Researcher: How does an antibody hold a surface where aromatic side chains sit among acidic residues and a glycine-rich loop offers mostly backbone? That is the problem posed by this site on the carrier domain of nonribosomal peptide synthetase 1 from Ajellomyces capsulatus.

The target sequence is: EPQSERERQLAHLWKCLFGAEAEIDVQSNFFDLGGDSLMAMKLVAAARAENLLTSVADIFRHPTLAELAITLKHSD

The starting antibody Fv is: VH: QVQLVQSGAEVKKPGASVKVSCKASGYTFTYAIMHWVRQAPGQGLEWMGRIFALNGDTKYAPRLQDRVTMTRDTSTSTVYMELSSLRSEDTAVYYCARQIVLGLNSGGSIDYWGQGTTVTVSS VL: DVVMTQSPLSLPVTLGQPASISCKSSQSLLHGNGDTGLNWFQQRPGQSPRRLIYKASIRDSGVPDRFSGSGSGTDFTLKISRVEAEDVGVYYCMQSTKLPRTFGQGTRLEIK

Predicted starting complex, target first:
């Protein structure tokens, strides 16, 4: 289960992207859920709309929810 | 052209292990997930697990988790699947199958299959 | 696990006639972006599977246009508008939305 605020924010974005019935936990891997580089670009855009910064490169390097959440930065 | 070339047929006794290789060419090896799927004679397809070529991360089917190991060698673009403590029920054709993660959106699909490796387990 | 159920399991068809294969999933395969993680494969006798359709309706490169996929959510259909002799084989659906990847039982297409 997501436990940090960043993990909870990211899990919400992933559920929007993969569907409300997606079972997302801290060990979920973006690509196991059917993600790819094009979907990663959509995640980057969705995160920015929530003032969270990430990149396609970060998603490839850190494909689990827990790993990616650590890399998120806040924008203003 | 994408190719997935698997190692040759194996005949094994119960209790032995088998290691099947899958050599990839024609694409960027590290930007893919390799799945292993087997098919017992006259039966359907059973997912065994997958390995993420970039970092070697693996996930296995729970029923096989304590007997299966998947590894990869990025220098040879080769994935390996090893199944231990073989039983007659493991007699099957074993396929490697690619999920590309770089490029056009495929929804996590498997787009290419190896030719298959027949493993026969008999006493 | 997502259960994938195909029907029929055996499909005898006269050459030149249409064929239709159903696949139902135990849960929705629809992503939030509108894409659907449903795939169709053809396995000809003695061969490995070959992808025909991905994202429920997108034909793979080199697949004849007599093959089409449709459906969304949990109900999907593969259609062959006019069956040819080379279409003999077993057809599988597969979901690609979660692990384990799961397949339908297969539909054996035969010429009458």
């Amino acid at each position: 289960e997501p436990q940090s605020e960043r993990e909870r924010q990211l899990a919400h974005l992933w559920k929007c992207l993969f569907g409300a019935e997606a079972e997302i936990d801290v060990q979920s891997n973006f690509f196991d859920l059917g993600g790819d580089s094009l979907m990663a670009m959509k995640l980057v855009a969705a995160a920015r709309a929530e003032n969270l910064l990430t990149s396609v490169a970060d998603i490839f390097r850190h494909p689990t929810l827990a790993e990616l959440a650590i890399t998120l930065k806040h924008s203003d | 052209q994408v190719q997935l070339v698997q190692s040759g047929a194996e005949v094994k006794k119960p209790g032995a292990s088998v290691k099947v290789s899958c050599k990839a060419s024609g694409y960027t090896f590290t930007y893919a997930i390799m799945h292993w799927v087997r098919q017992a004679p006259g039966q359907g397809l059973e997912w065994m697990g997958r390995i993420f070529a970039l970092n070697g991360d693996t996930k296995y089917a729970p029923r096989l988790q304590d007997r299966v190991t998947m590894t990869r060698d990025t220098s040879t673009s080769t994935v390996y699947m090893e199944l231990s403590s073989l039983r007659s029920e493991d007699t099957a054709v074993y396929y490697c199958a690619r999920q590309i993660v770089l490029g056009l959106n495929s929804g996590g699909s498997i787009d290419y299959w190896g030719q298959g490796t027949t493993v026969t387990v008999s006493s | 696990d997502v259960v994938m159920t195909q029907s029929p399991l055996s499909l005898p068809v006269t050459l030149g006639q249409p064929a239709s294969i159903s696949c139902k999933s135990s849960q929705s395969l629809l992503h939030g972006n509108g894409d659907t993680g449903l795939n169709w494969f053809q396995q000809r006798p003695g061969q490995s599977p070959r992808r025909l359709i991905y994202k429920a309706s997108i034909r793979d490169s080199g697949v004849p246009d007599r093959f089409s996929g449709s459906g969304s959510g949990t109900d999907f259909t593969l259609k062959i508008s006019r069956v040819e002799a080379e279409d003999v084989g077993v057809y599988y659906c597969m979901q690609s939305t979660k692990l384990p990847r799961t397949f339908g039982q297969g539909t054996r297409l035969e010429i009458k």

Modeller: Every structure and binding outcome here is computed, and none is measured. Numbering is sequential along each chain, without an antibody numbering scheme.

Initially, heavy-chain loops cover target F31 and F60, and CDR-H3 hydrogen-bonds along target G34 to S37. Heavy-chain R50 and K59 form salt bridges with target D32, while light-chain CDR-L1 meets target L17 and F18.

Researcher: What's heavy-chain Q99F likely to do to binding?

Modeller: Likely diminish it greatly. This CDR-H3 glutamine hydrogen-bonds to the backbone of target F31. Phenylalanine cannot make that bond and needs more room, either of which may explain why the variant has no reliable pose. The starting design remains the incumbent, our best so far.

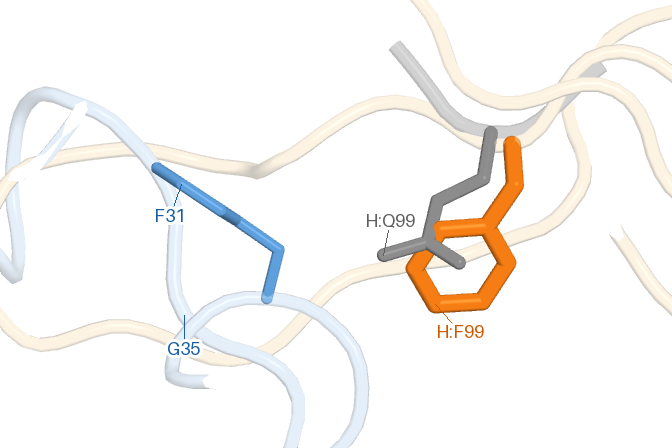
Heavy-chain Q99F is overlaid on the earlier pose, with the old side chain gray, the new one orange and target F31 and G35 blue. Dashes in these pictures mark polar contacts in a single prediction; the discussion ignores those that don't recur across predictions.

Researcher: Might the heavy-chain G108T/light-chain H31L variant be expected to bind more poorly?

Modeller: No; predicted binding is similar, so the incumbent stays. In CDR-H3, threonine rests against target G34, replacing glycine's backbone hydrogen bond. In CDR-L1, histidine's packing against target F18 and G34 gives way to leucine's faint contact with L33 and G34. Heavy-chain S106 gains hydrogen bonds to target S37 as Q99 and V101 lose theirs, so gains and losses may cancel.

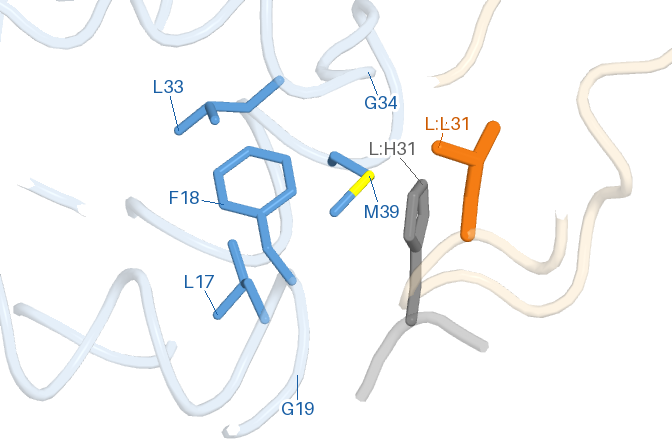
Light-chain H31L is shown with target L17, F18, L33, G34 and M39.

Researcher: If you tried heavy-chain Y31D, what outcome would you anticipate?

Modeller: An improvement in predicted binding, making this the incumbent. The CDR-H1 tyrosine lies against target F60, which aspartate only grazes. However, heavy-chain L102 now meets target F60, heavy-chain F52 reaches target N29, and heavy-chain N105 bonds to the backbone of target L38. That rearrangement may outweigh the contacts lost at heavy-chain I33 and V101.

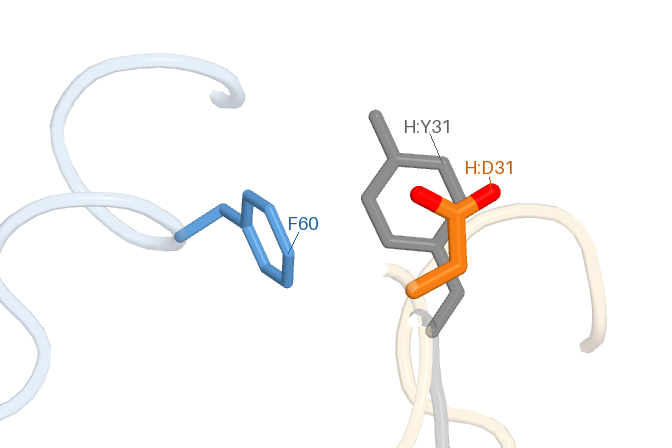
Heavy-chain Y31D is shown beside target F60.

Researcher: Could heavy-chain L54F/G107L cost the binder some of its grip?

Modeller: Yes, the modelled grip loosens sharply. In CDR-H2, leucine contacts target F60, whereas phenylalanine lies against R61. In CDR-H3, glycine's backbone hydrogen bond to target D36 disappears, and the new leucine merely skims the surface. Extra bulk may displace both loops, but this step cannot separate the two mutations.

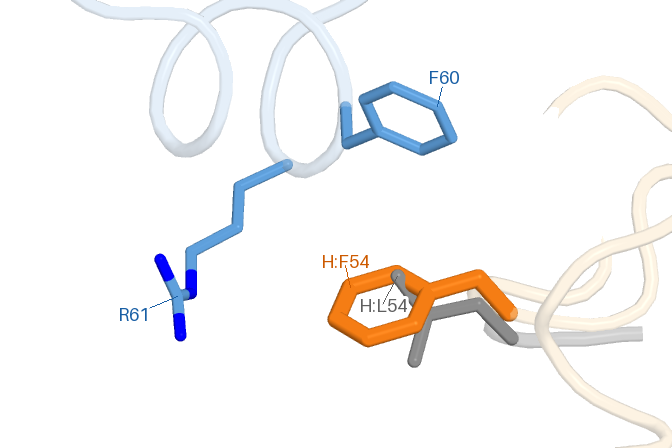
Heavy-chain L54F is shown with target F60 and R61.

Researcher: Should light-chain L99Q go into the affinity-maturation round?

Modeller: No; it is predicted to undermine binding severely. This CDR-L3 leucine sits against target D32, the acid held by heavy-chain R50 and K59. A nonpolar neighbour may shelter those salt bridges from water better than glutamine does, though the variant's placement is too uncertain to tell.

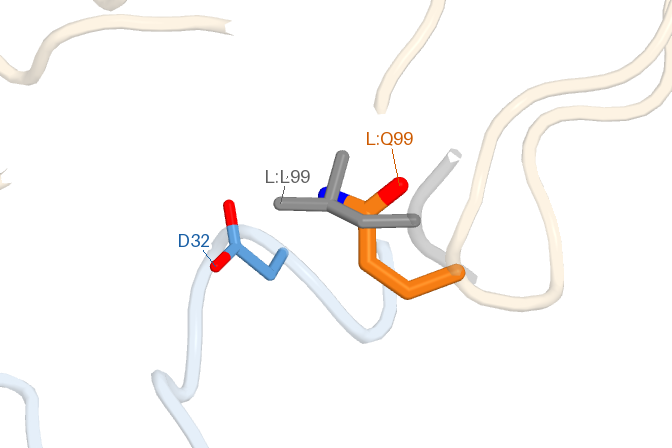
Light-chain L99Q is shown beside target D32.

Researcher: Is heavy-chain G108L/light-chain Q27N likely to make the binder stickier?

Modeller: No, it is expected to be far less sticky. The heavy-chain glycine brushes target G34 and G35, while the CDR-L1 glutamine has no consistent target contact. Leucine might fit poorly against that target loop, but with two mutations and no dependable pose, the cause stays open.

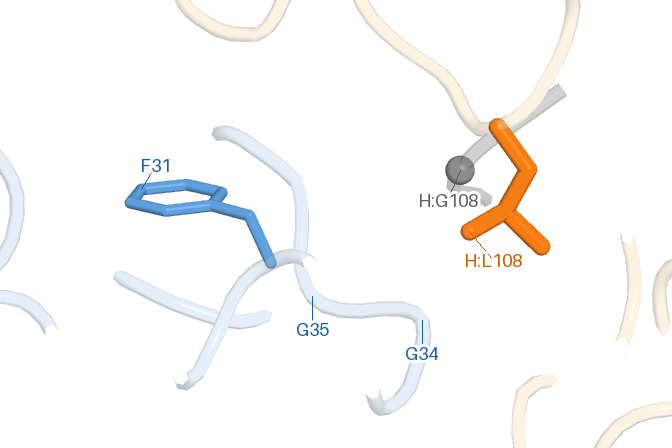
Heavy-chain G108L is shown with target F31, G34 and G35.

Researcher: What's light-chain K98R likely to do to binding?

Modeller: Likely nothing, by prediction, so lysine stays. It forms a salt bridge from CDR-L3 to target E23, whereas arginine makes only glancing contact with target E21 and D32. Positive charge near this acidic region may be enough without that particular pairing.

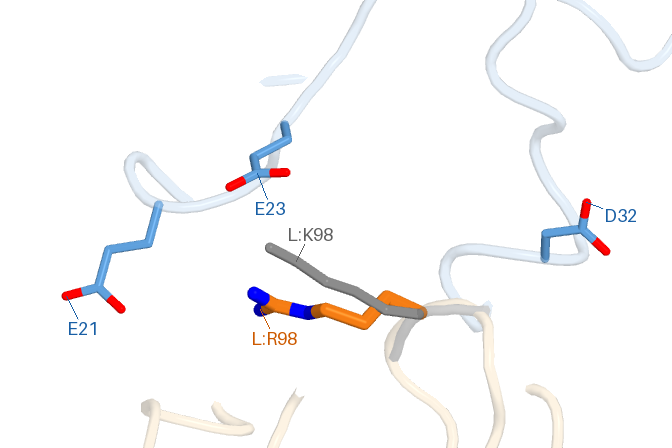
Light-chain K98R is shown with target E21, E23 and D32.

Researcher: Might light-chain G32S be expected to bind the target more poorly?

Modeller: Yes, much poorer binding is expected. This CDR-L1 glycine makes a backbone-to-backbone hydrogen bond with target L17, and the serine variant cannot be placed with confidence. Glycine permits a close approach and unusual backbone angles, and the bond may depend on either.

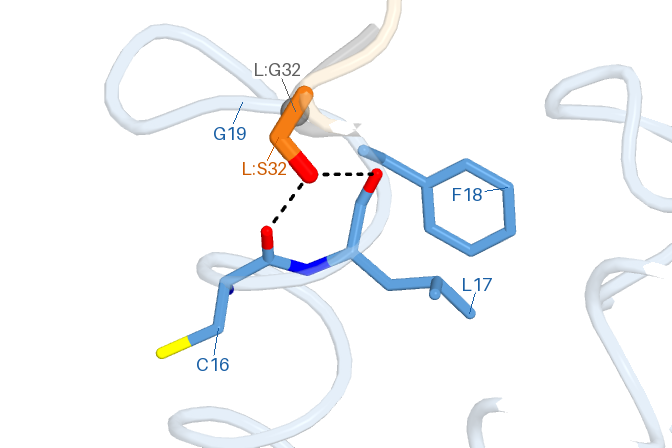
Light-chain G32S is shown with target C16, L17, F18 and G19.

Researcher: What would you anticipate from heavy-chain N105L/light-chain H31N?

Modeller: A large decline in computed binding. At heavy-chain 105, leucine keeps the packing against target L38 but cannot reproduce asparagine's hydrogen bonds to target S37 and the L38 backbone. At light-chain 31, asparagine retains target F18 but loses M39. Either mutation could contribute.

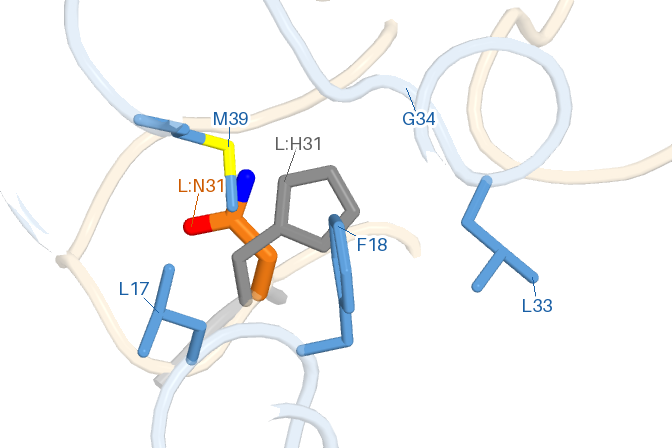
Light-chain H31N is shown with target L17, F18, L33, G34 and M39.

Researcher: Could light-chain N33R cost the binder some grip?

Modeller: Yes, the predicted grip becomes much looser. The CDR-L1 asparagine rests against target M39, while arginine scarcely reaches target L17 and K42. Heavy-chain K59 also loses its salt bridge to target D32, and heavy-chain N105 its bond to target L38. A long cation near a target lysine may unsettle the wider interface.

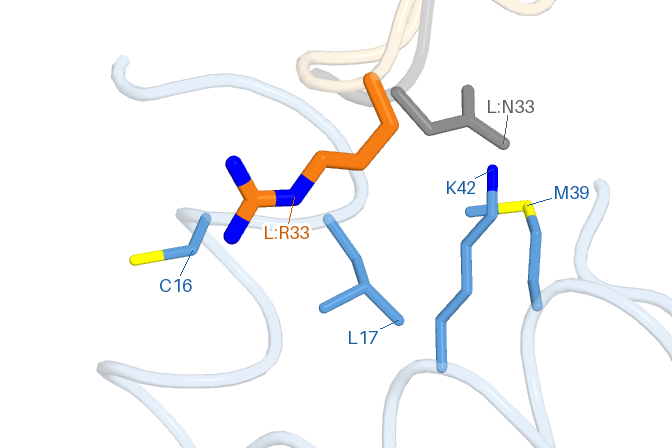
Light-chain N33R is shown with target C16, L17, M39 and K42.

Researcher: Should light-chain T97I go into the maturation round?

Modeller: Yes; it seems to boost predicted binding, and joins heavy-chain Y31D in the incumbent. The CDR-L3 threonine lightly contacts target D32, L33 and G34, and isoleucine just the first two. These contacts don't explain the gain, although a nonpolar branched side chain might suit target L33 or steady its own loop.

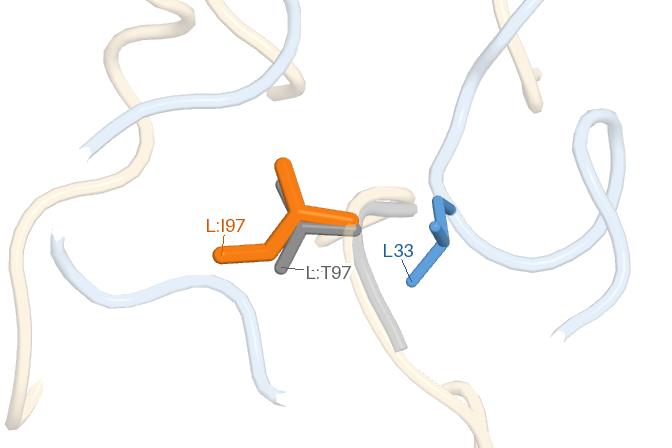
Light-chain T97I is shown beside target L33.

Researcher: Is heavy-chain G108H/light-chain I97L likely to make the binder stickier?

Modeller: No, far less sticky in the prediction. Histidine presses against target G34 where glycine only brushes it, and leucine loses isoleucine's slight contact with target L33. Heavy-chain Q99, V101 and G107 all lose hydrogen bonds, though S106 gains some. This suggests an unfavourable shift of CDR-H3, which neither mutation can be blamed for alone.

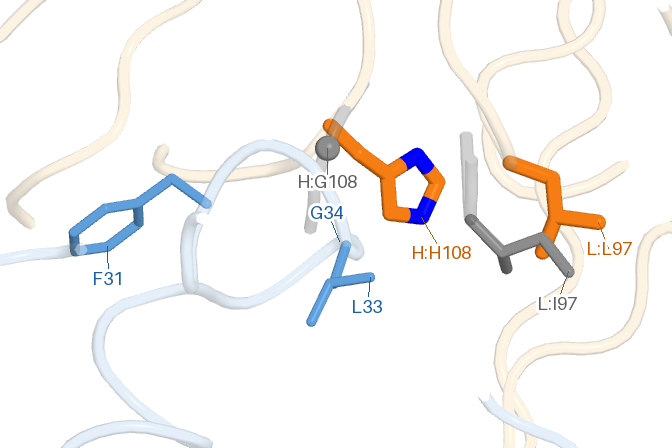
Light-chain I97L and heavy-chain G108H are shown with target F31, L33 and G34.

Researcher: What's heavy-chain N105G likely to do?

Modeller: Likely nothing to modelled binding, so the incumbent holds. Asparagine bonds to the backbone of target S37 and L38 and leans on L38; glycine only skims target D36 and S37. The side chain therefore seems dispensable, which cautions against blaming the earlier leucine-containing variant's decline simply on lost hydrogen bonds.

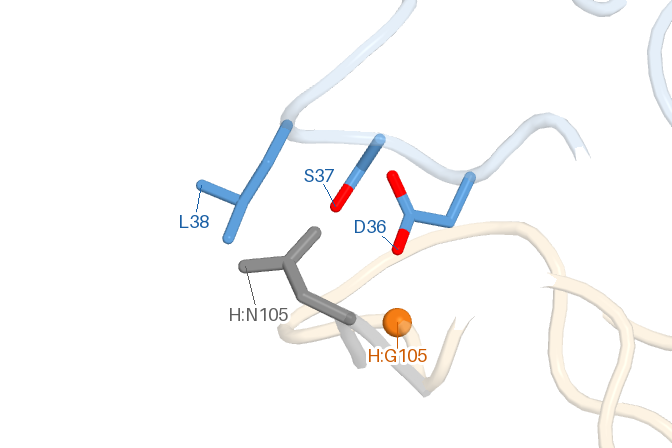
Heavy-chain N105G is shown with target D36, S37 and L38.

Researcher: Might heavy-chain D31E be expected to bind more poorly?

Modeller: No; similar binding is expected, and aspartate is retained. Both acids make marginal contact with target F60, so their length may matter little. Heavy-chain V101 and G103 lose backbone bonds to target S37 without an evident penalty.

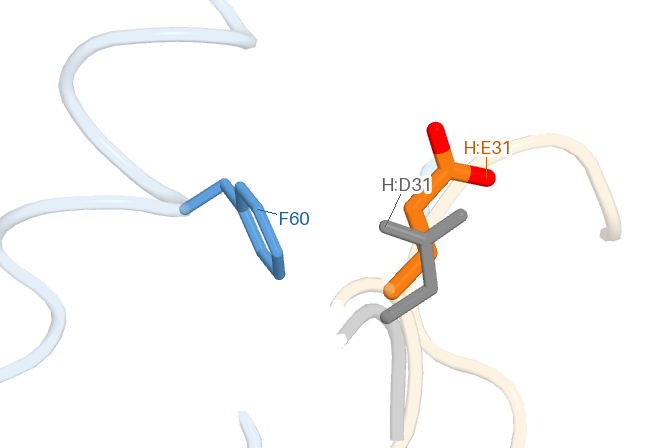
Heavy-chain D31E is shown beside target F60.

Researcher: If you tried heavy-chain G108K, what would you anticipate?

Modeller: Essentially no change in predicted binding, so glycine stays. In place of glycine's slight contacts, lysine bonds to the backbone of target G34 and forms a salt bridge with target D36. Light-chain N33 and R101 gain contacts too, but heavy-chain Q99 and G107 lose hydrogen bonds, perhaps cancelling the benefit. A long side chain can evidently fit here.

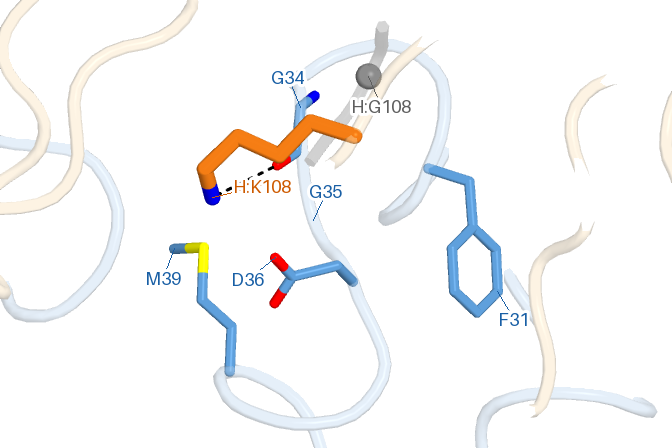
Heavy-chain G108K is shown with target F31, G34, G35, D36 and M39.

Researcher: Could light-chain G37K cost the binder some of its hold?

Modeller: Yes, the computed hold weakens greatly. This CDR-L1 glycine has no stable target contact, and the variant has no trustworthy pose, so contacts offer no explanation. Lysine might disrupt the antibody's own packing beneath its binding loops.

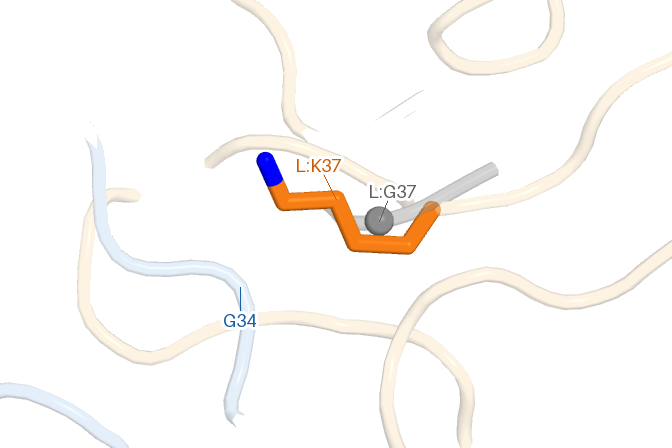
Light-chain G37K is shown with target G34.

Researcher: Should heavy-chain F52L/light-chain H31L go into the maturation round?

Modeller: Yes; the pair improves predicted binding and enters the incumbent. In CDR-H2, phenylalanine lies against target F31, F60 and P63, while leucine only grazes N29 and P63. The light-chain leucine keeps histidine's packing against target F18, G34 and M39 but drops its bond to the L33 backbone. Heavy-chain D57 also approaches the like-charged target E67. Leucine may suit the greasy target F18 and M39, but the contacts don't explain the gain, and neither mutation is isolated.

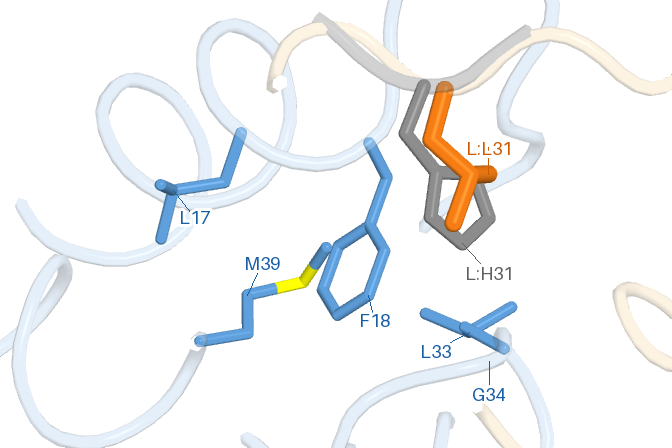
Light-chain H31L is shown among target L17, F18, L33, G34 and M39.

Researcher: Is heavy-chain L102M/light-chain L30V likely to make the binder stickier?

Modeller: No, it is predicted to be much less sticky. Methionine preserves the CDR-H3 contact with target F60, and valine, like the CDR-L1 leucine, hardly meets target F18. Nearby, heavy-chain N105 loses its packing against target D36 and L38, and light-chain L31 leaves target G34. Even conservative mutations may reposition their neighbours.

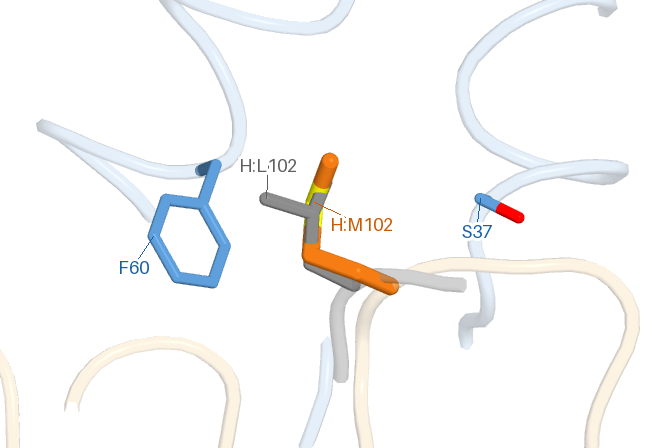
Heavy-chain L102M is shown with target S37 and F60.

Researcher: Which design comes out best overall?

Modeller: The one carrying heavy-chain Y31D/F52L and light-chain H31L/T97I. It is predicted to bind far better than the start, with a confidently modelled interface.

Its sequence is: VH: QVQLVQSGAEVKKPGASVKVSCKASGYTFTDAIMHWVRQAPGQGLEWMGRILALNGDTKYAPRLQDRVTMTRDTSTSTVYMELSSLRSEDTAVYYCARQIVLGLNSGGSIDYWGQGTTVTVSS VL: DVVMTQSPLSLPVTLGQPASISCKSSQSLLLGNGDTGLNWFQQRPGQSPRRLIYKASIRDSGVPDRFSGSGSGTDFTLKISRVEAEDVGVYYCMQSIKLPRTFGQGTRLEIK

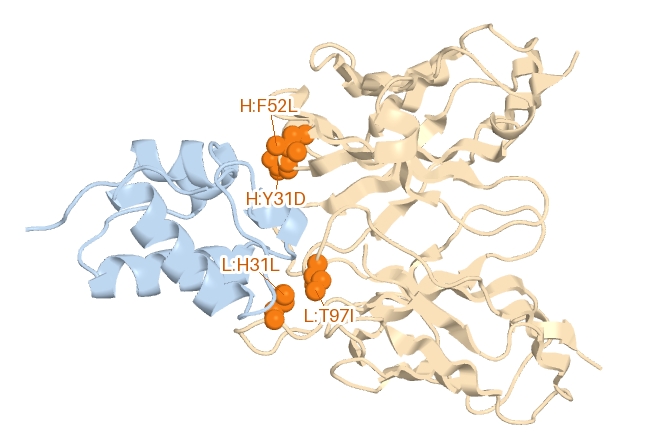
The final complex is shown with the target pale blue, the binder pale orange and the side chains that differ from the start as orange spheres.

Researcher: What does this target want from a binder?

Modeller: The predictions favor aliphatic side chains over its hydrophobic patches: heavy-chain L54, V101 and L102 around target F60, and light-chain L31 against target F18 and M39. Target D32 is held by the positive heavy-chain R50 and K59, with nonpolar light-chain L99 alongside and R101 bonding to the acid's backbone. Light-chain K55 and K98 pair with target D36 and E23.

They also favor preserving backbone recognition, through glutamine at heavy-chain 99 and glycine at light-chain 32, while heavy-chain G103 and G107 bond to target S37 and D36. Where contact is slight, they prefer an acid to tyrosine at heavy-chain 31 and isoleucine to threonine at light-chain 97.

The clearest mutations to avoid are heavy-chain Q99F and light-chain G32S, N33R, G37K and L99Q, each of which sharply lowers predicted binding alone. Added contacts, as at heavy-chain 108, need weighing against the hydrogen bonds they displace.